The target was the 16S rRNA processing protein RimM from Selenomonadaceae.

Target sequence: MDTVSLKMPVTIKAKLTEKLKAKLLKDLDEGIERAKLEVQQIDIQEKRVLQENEAADPTSQDMHRMNAIRQHFGEERQKRLDYCEQAAARKEETEKLVIGAEIVQGTLERQVEVHIGDDMRELMNVEVLVQDDKIIAIRG

Starting nanobody, numbered sequentially along the chain: QLQLVESGGGLVQAGGSMRLSCAASRNIGGYVMGWHRQAPGKQRELVAKIADTITDYADSVKGRFTISRDNTKNTVYLQMNSLKVEDTAVYYCAAFTYFMPYDYWGQGTQVTVSS

Structure prediction before any mutation:
């Protein structure tokens, strides 16, 4: 047997346009704004739940329950703050991109008949370049 | 899909040097490549990153560490000089895209700096 059919990866790269750069930045801004709004809602809900569970003469179990509530809301808040920090860093990197830069969009697969003697590095490094939803180059 | 494998970690004396390598399973062009570290009981922190030809470093490592890459080998390097005990951590190679949300991470390599 001298051949076999394999699924091999294809890297999809985008050639940056003004349109794509604007979209990437807009999506990041919208994500940050959504996360900030969610933090505000978490703060309000935490205050309400703590007030609903406040005891005039608290036992040790009352205090433990209150701490568990604070921990839960703290964890939920931290997820949104982490997202904001990550997205802000990604926004800075995206702002530095020059029009015409090639960036990775994703990976797809292709079916390839491979032969004895084929170069595995070449088979693994096939790329498709897209500009505004149009394929403009295929490289291997 | 993109797989990252770190190597080159180990034990080194303070003041010494060590070079970490990160081998990628495919072409690394178009990614932001970086090194992060996590010391015991601390949060993971960025050490160095490289996008195209632009490098950036954490203040704590500037002048001591150098990130570089060899596109022909799909490999990113971190040269660490003048090592300090505070540099002791697990070092992770990472690849980031500009299309959120997914990043790729290696398994990590331990670097231990003894006094």
């Amino acid at each position: 047997m001298d051949t076999v059919s394999l699924k091999m990866p294809v890297t999809i790269k985008a050639k940056l346009t003004e349109k794509l750069k604007a979209k990437l930045l807009k999506d990041l801004d919208e994500g940050i704004e959504r996360a900030k709004l969610e933090v505000q809602q978490i703060d309000i809900q935490e205050k309400r739940v703590l007030q609903e569970n406040e005891a005039a003469d608290p036992t040790s179990q009352d205090m433990h329950r209150m701490n568990a509530i604070r921990q839960h809301f703290g964890e939920e808040r931290q997820k949104r703050l982490d997202y904001c920090e990550q997205a802000a860093a990604r926004k800075e990197e995206t702002e530095k991109l020059v029009i015409g830069a090639e960036i990775v969009q994703g990976t797809l697969e292709r079916q390839v008949e491979v032969h004895i003697g084929d170069d595995m590095r070449e088979l693994m490094n096939v790329e498709v370049l897209v500009q505004d939803d149009k394929i403009i180059a295929i490289r291997g | 899909q993109l797989q990252l494998v770190e190597s080159g970690g180990g034990l080194v004396q303070a003041g010494g040097s060590m070079r970490l390598s990160c081998a990628a399973s495919r072409n690394i062009g178009g990614y932001v490549m970086g090194w992060h570290r996590q010391a015991p009981g601390k949060q993971r922190e960025l050490v160095a990153k490289i996008a195209d030809t632009i490098t950036d470093y954490a203040d704590s490592v500037k002048g001591r560490f150098t990130i570089s890459r060899d596109n022909t080998k799909n490999t990113v390097y971190l040269q660490m000089n003048s090592l300090k005990v505070e540099d002791t951590a697990v070092y992770y190679c990472a690849a980031f895209t500009y299309f959120m949300p997914y990043d790729y991470w290696g398994q990590g390599t331990q670097v231990t700096v003894s006094s």

Every structure and binding outcome here is a prediction from a modelled interface, not a measurement.

## Variant 1: F96→Y

Replacing F96 with tyrosine in the binder's CDR3 raised predicted affinity. Both rings lay against target R90, but the new hydroxyl also hydrogen-bonded to target E93. The pose shifted too: binder D52 gained a salt bridge to target K13, while binder R26 lost contacts, so the benefit may not have come from the hydrogen bond itself. This variant became the parent.

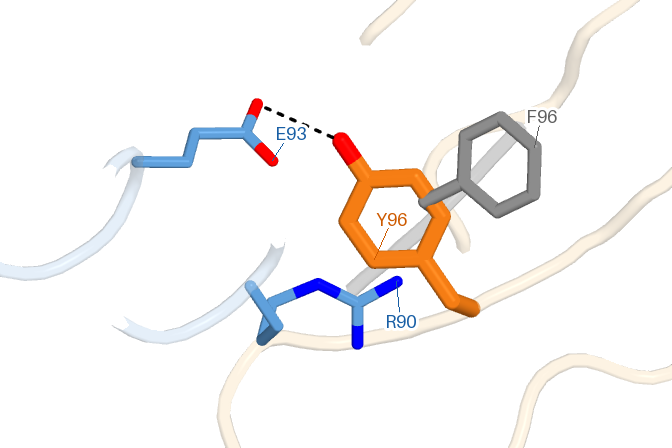
F96→Y beside target R90 and E93, with the old side chain gray, the new one orange and target residues blue. These views use one predicted model apiece and draw its polar contacts as dashes; the description keeps to bonds found in a majority of the models.

## Variant 2: T97→S

The predicted effect of T97→S in CDR3 was strongly negative. Threonine had rested against V104 and Q105 on a target strand, and with serine the nanobody had no reliable pose. Serine keeps the hydroxyl but lacks the methyl group, which may have supplied packing or steadied the loop.

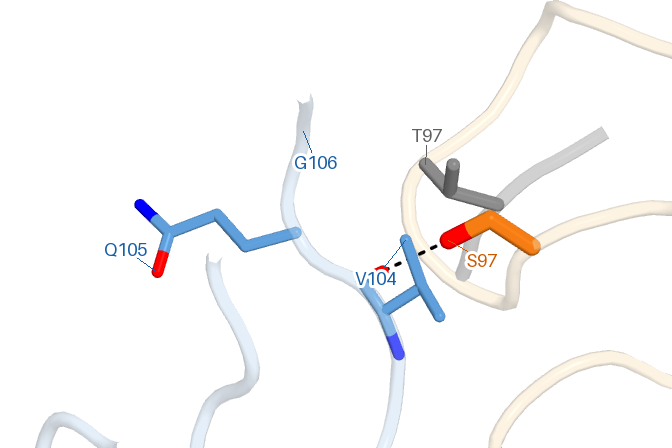
T97→S with target V104, Q105 and G106.

## Variant 3: K49→D and D52→P

With K49→D and D52→P in CDR2, predicted affinity fell sharply. In the parent, K49 had formed a salt bridge with target E93, and D52 another with target K13. Reversing one charge and removing the other probably cost both pairings, though the variant's placement was too uncertain to show this.

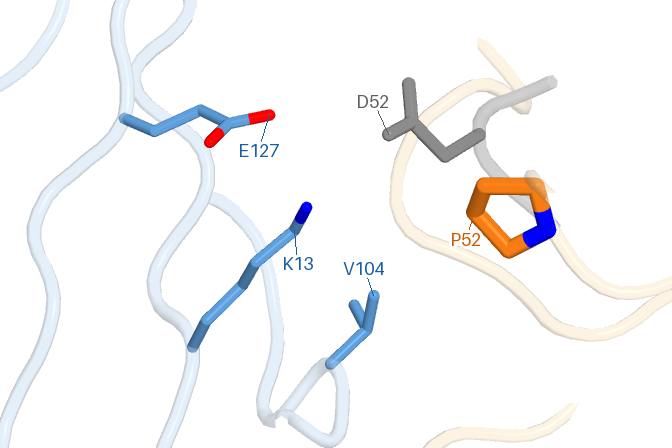
D52→P near target K13, V104 and E127.

## Variant 4: T97→L and Y98→W

The CDR3 replacements T97→L and Y98→W were predicted to impair binding severely. Binder T97 had lain along the target strand, while Y98 touched target R90, E93, L97 and I103 and hydrogen-bonded to E93. No dependable pose emerged, perhaps because the larger side chains crowded the space between helix and strand.

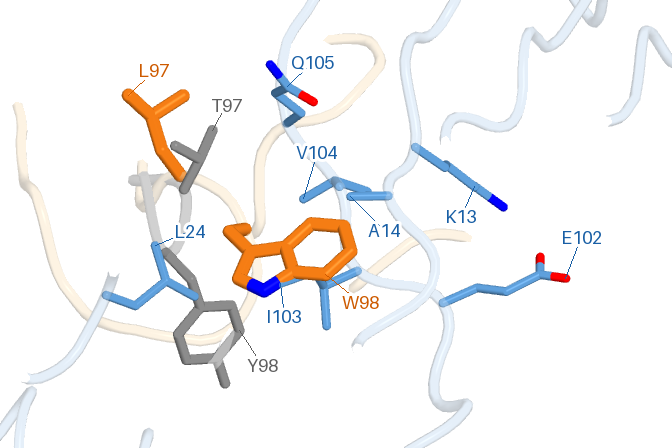
T97→L and Y98→W laid onto the parent's pose, near target I103, V104 and Q105.

## Variant 5: G30→Y and Y96→L

Combining G30→Y in CDR1 with Y96→L in CDR3 made the modelled interface deteriorate greatly. The glycine backbone had hydrogen-bonded to target T107, and Y96 had engaged target R90 and E93. The new contacts were unresolved; either bulk near the strand or the missing aromatic ring could have been responsible.

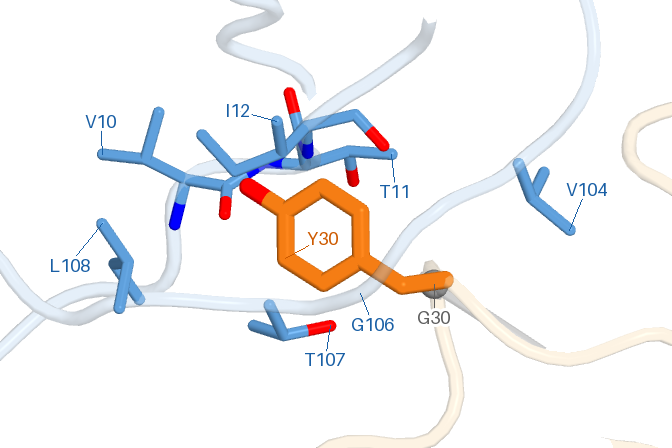
G30→Y overlaid on the parent's pose, beside target T11, G106 and T107.

## Variant 6: K49→T and F99→T

Predicted affinity was far lower with K49→T and F99→T. Binder F99, in CDR3, had nestled among target A14, L20, L24, I103 and Q105, a mostly hydrophobic patch that a small, polar threonine would probably fill poorly. The charge that paired binder K49 with target E93 went too, and the complex could not be modelled reliably.

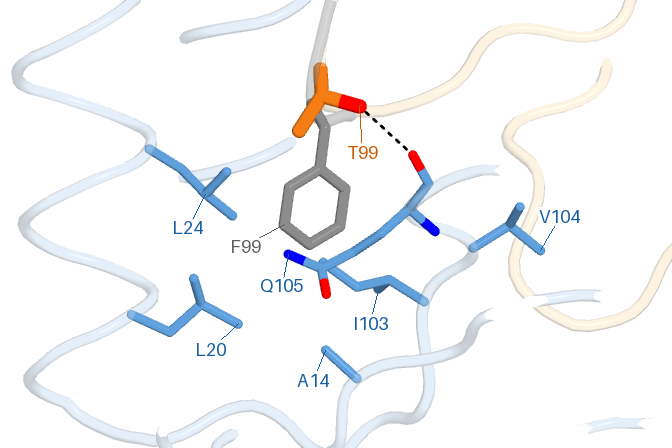
F99→T among target A14, L20, L24 and I103.

## Variant 7: Y98→K and Y102→M

Y98→K and Y102→M, both in CDR3, had a large negative predicted effect. Binder Y102 had leaned on target Y83, and binder Y98 had spanned helix and strand. The variant's pose was uncertain. Flexible chains may have been poor substitutes for these rings, and lysine would also bring positive charge near target R90.

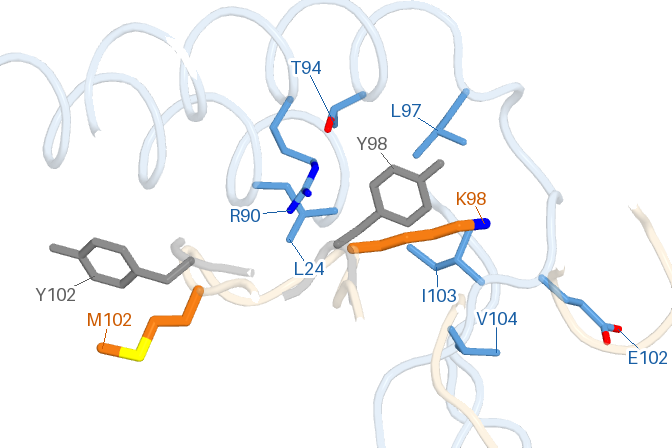
Y98→K and Y102→M placed on the parent's pose, with target R90, T94, L97 and I103.

## Variant 8: D52→N and Y98→W

When D52→N was paired with Y98→W, predicted affinity fell steeply. Asparagine resembles aspartate in shape but cannot form its salt bridge to target K13. Tryptophan enlarges the ring and lacks the hydroxyl available to target E93. Either change might explain why no convincing pose was found.

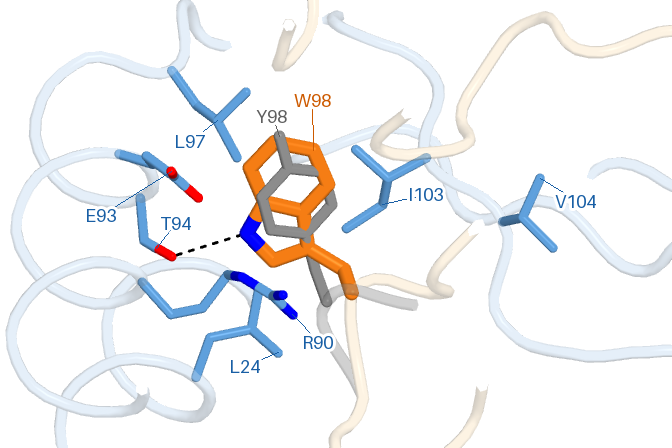
Y98→W with target R90, E93, L97 and I103.

## Variant 9: Y98→V and F99→L

The modelled interface deteriorated badly with Y98→V and F99→L. The parent's neighbouring rings had covered a broad surface, including target L20, L24, L97 and I103. Their replacements gave no trustworthy pose, suggesting that hydrophobicity without aromatic size and shape was insufficient for at least one position.

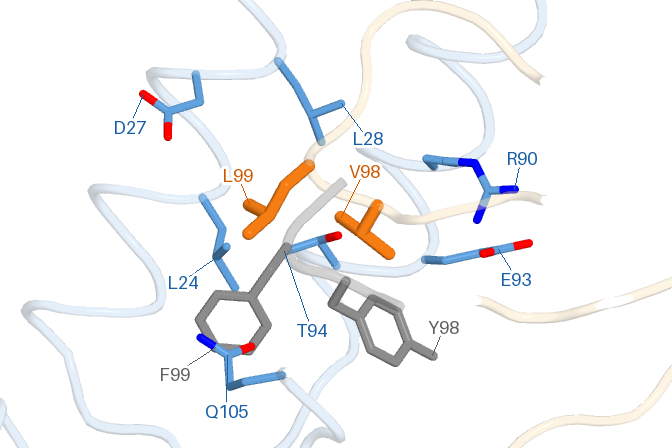
Y98→V and F99→L near target L24, R90, E93 and Q105.

## Variant 10: N27→T and K49→Y

Together, N27→T in CDR1 and K49→Y in CDR2 were predicted to impair binding greatly. Binder N27 had touched target P9 and T107, and tyrosine could not reproduce the lysine's salt bridge to target E93. The nanobody could not be placed with confidence, and the two effects could not be separated.

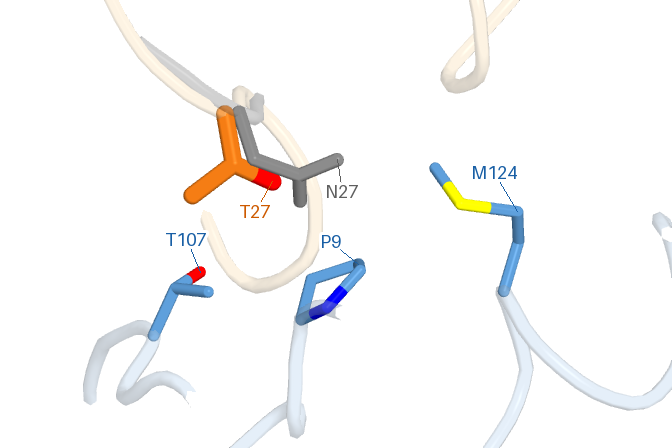
N27→T superimposed on the parent's pose, beside target P9, T107 and M124.

## Variant 11: V32→I and Y96→W

Predicted affinity rose with V32→I in CDR1 and Y96→W in CDR3. Isoleucine, like valine, only grazed target V104. Tryptophan stayed against target R90 but gave up the hydrogen bond to E93, so that bond appeared dispensable. Elsewhere, binder Y98 gained contact with target T94, and binder P101 eased away from target Y83.

A broader ring may suit arginine's flat, charged group, although neither replacement was tested alone. Both were carried into the new parent.

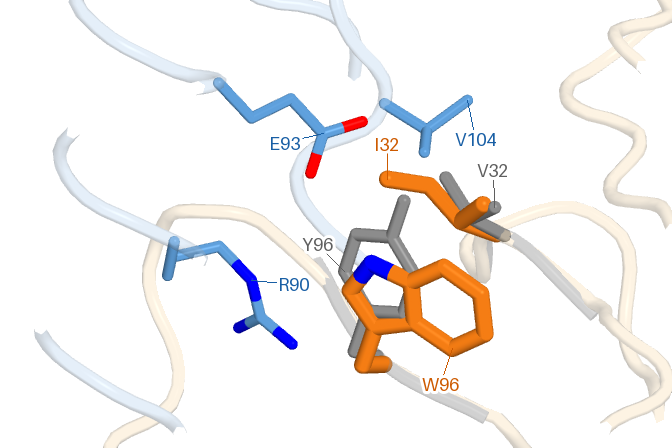
V32→I and Y96→W with target R90, E93 and V104.

## Variant 12: D52→K and Y98→F

D52→K with Y98→F left predicted affinity far lower than the new parent's. Lysine could in principle have paired with nearby target E127, but it would also repel target K13, the aspartate's partner. Phenylalanine removed the hydroxyl from a ring seated against target R90, E93, T94, L97 and I103. Without a reliable pose, repulsion remained only a plausible cause.

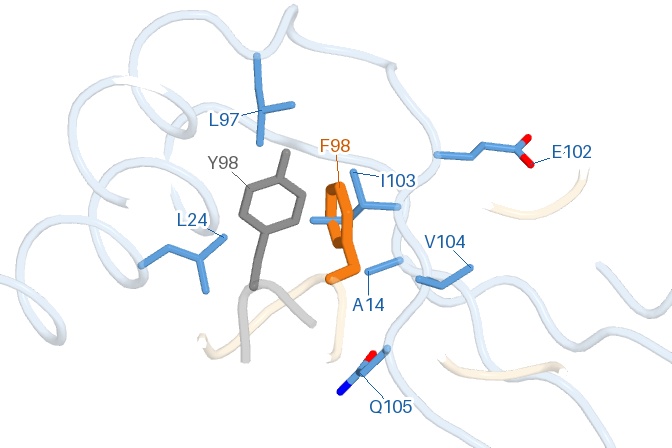
Y98→F laid onto the parent's pose, near target L24, L97 and I103.

## Variant 13: P101→Y and D103→E

The predicted effect of P101→Y and D103→E in CDR3 was negative. Proline had brushed target Y83, whereas tyrosine found no consistent partner. Binder D103 had formed a salt bridge with target R90, but the longer glutamate merely skimmed target Q86, suggesting that reach mattered as well as charge.

The pose also moved. Binder R26 gained contacts with target P9, T11 and M124, while the links from binder N27, G30 and D52 to target P9, T107 and K13 lost their packing, hydrogen bond and salt bridge, respectively.

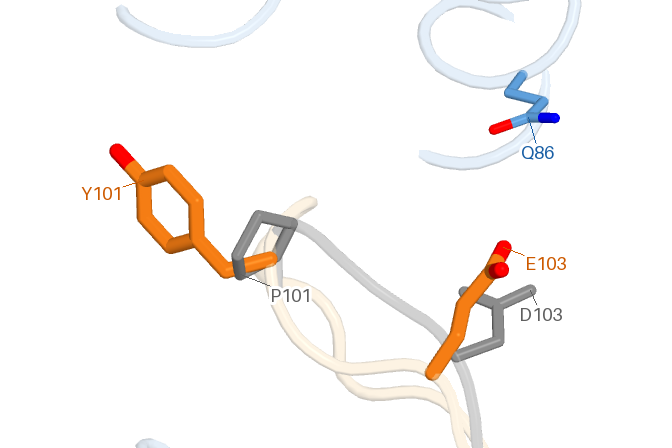
P101→Y and D103→E with target Q86, the parent laid onto the variant's pose.

## Variant 14: D52→Y

On its own, D52→Y made predicted affinity fall sharply. Aspartate had both touched and paired with target K13, despite the like charge of target E127 nearby. Tyrosine left the binding mode unresolved, probably through lost charge, added bulk or both.

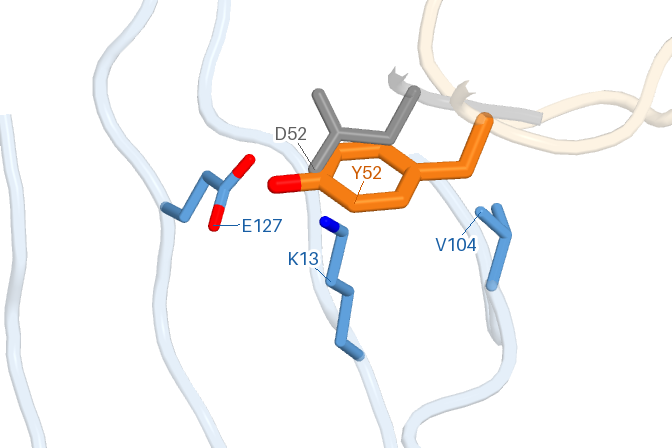
D52→Y beside target K13, V104 and E127.

## Variant 15: G30→V and D52→N

The modelled interface deteriorated severely under G30→V and D52→N. The backbone of binder G30 had hydrogen-bonded to target G106 and T107, a close approach that a branched side chain could obstruct. Asparagine again removed the charge facing target K13. No credible pose remained to distinguish these explanations.

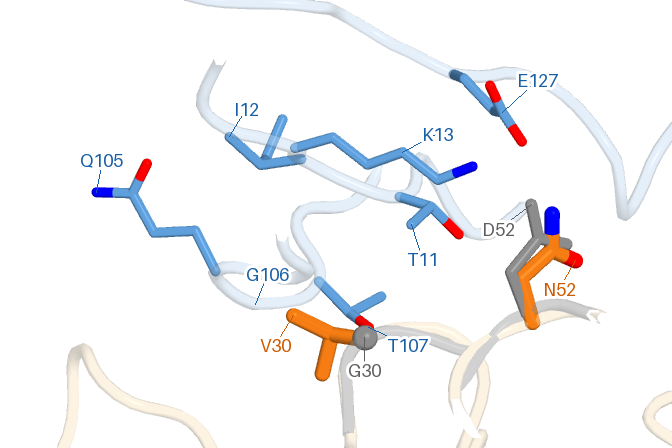
G30→V and D52→N overlaid on the parent's pose, with target K13, G106, T107 and E127.

## Variant 16: A51→E and I54→D

A51→E and I54→D, both in CDR2, were predicted to improve binding. Neither original residue had made lasting contact with the target. Glutamate reached target V104, resting against it and hydrogen-bonding to its backbone, while D54 still had no steady partner. The contacts pointed to E51, though no variant isolated the gain. This design became the parent.

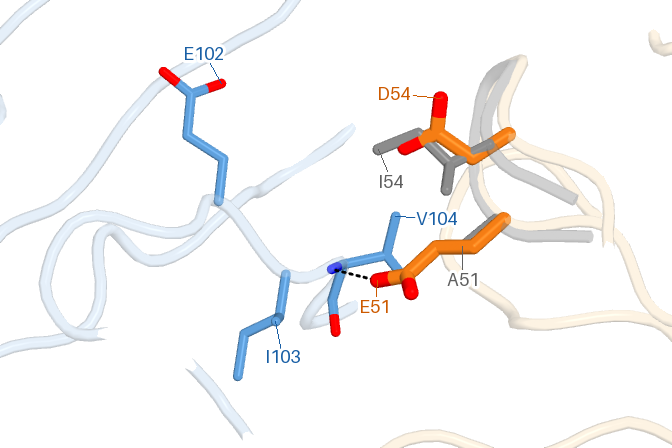
A51→E and I54→D with target E102, I103 and V104.

## Variant 17: E51→L

Predicted affinity was much lower after E51→L. Leucine might have offered hydrophobic contact with target V104, but its side chain could not make glutamate's hydrogen bond, and the pose became uncertain. Since alanine had been tolerated here without that bond, leucine's branched bulk may also have interfered.

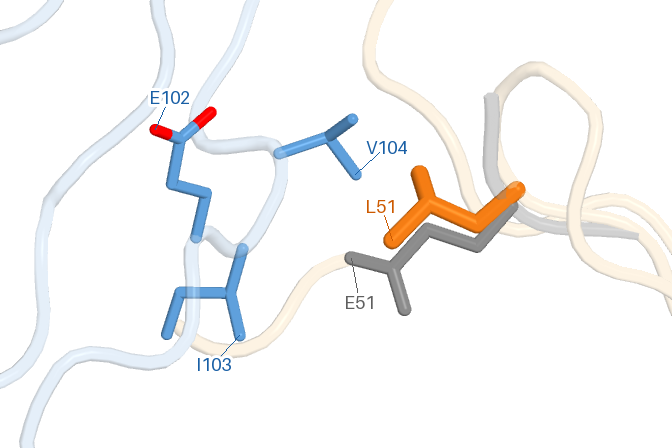
E51→L placed on the parent's pose, beside target E102, I103 and V104.

## What the predictions favor

Variant 16 was the best design overall, with far higher predicted affinity than the start. It carried V32→I, A51→E, I54→D and F96→W, the last by way of tyrosine.

Final sequence: QLQLVESGGGLVQAGGSMRLSCAASRNIGGYIMGWHRQAPGKQRELVAKIEDTDTDYADSVKGRFTISRDNTKNTVYLQMNSLKVEDTAVYYCAAWTYFMPYDYWGQGTQVTVSS

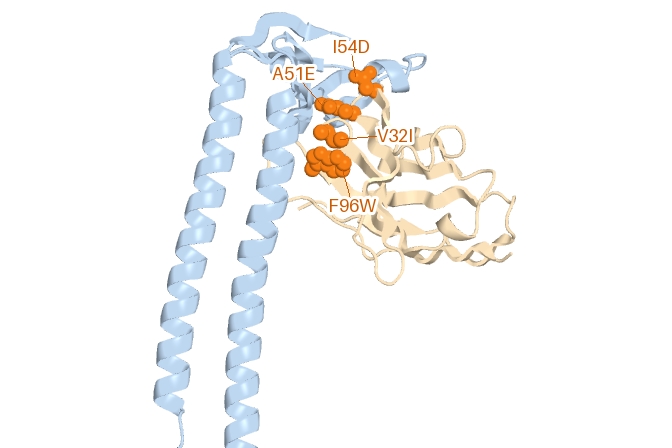
The whole final complex, with the target pale blue, the binder pale orange and side chains that differ from the start as orange spheres.

The predictions favor an aromatic CDR3: W96 against target R90, Y98 between the R90–L97 helical region and target I103, F99 in the hydrophobic patch around target L20 and L24, and Y102 against target Y83. Binder position 97 is best kept as threonine, since even serine was predicted to be very costly.

Around those rings, they favor acidic side chains of suitable length: D52 for target K13, D103 for target R90 and E51 for the backbone of target V104. Glycine at binder position 30 appears to let CDR1 approach target T107. Keeping binder K49 is prudent but less well supported, because it was never replaced alone and its salt bridge was absent from the final model.

The clearest replacements to avoid are serine at 97, tyrosine at 52 and leucine at 51. Paired replacements also argue, less directly, against adding bulk at 30, removing the negative charge at 52, lengthening D103 or exchanging the rings at 98 and 99.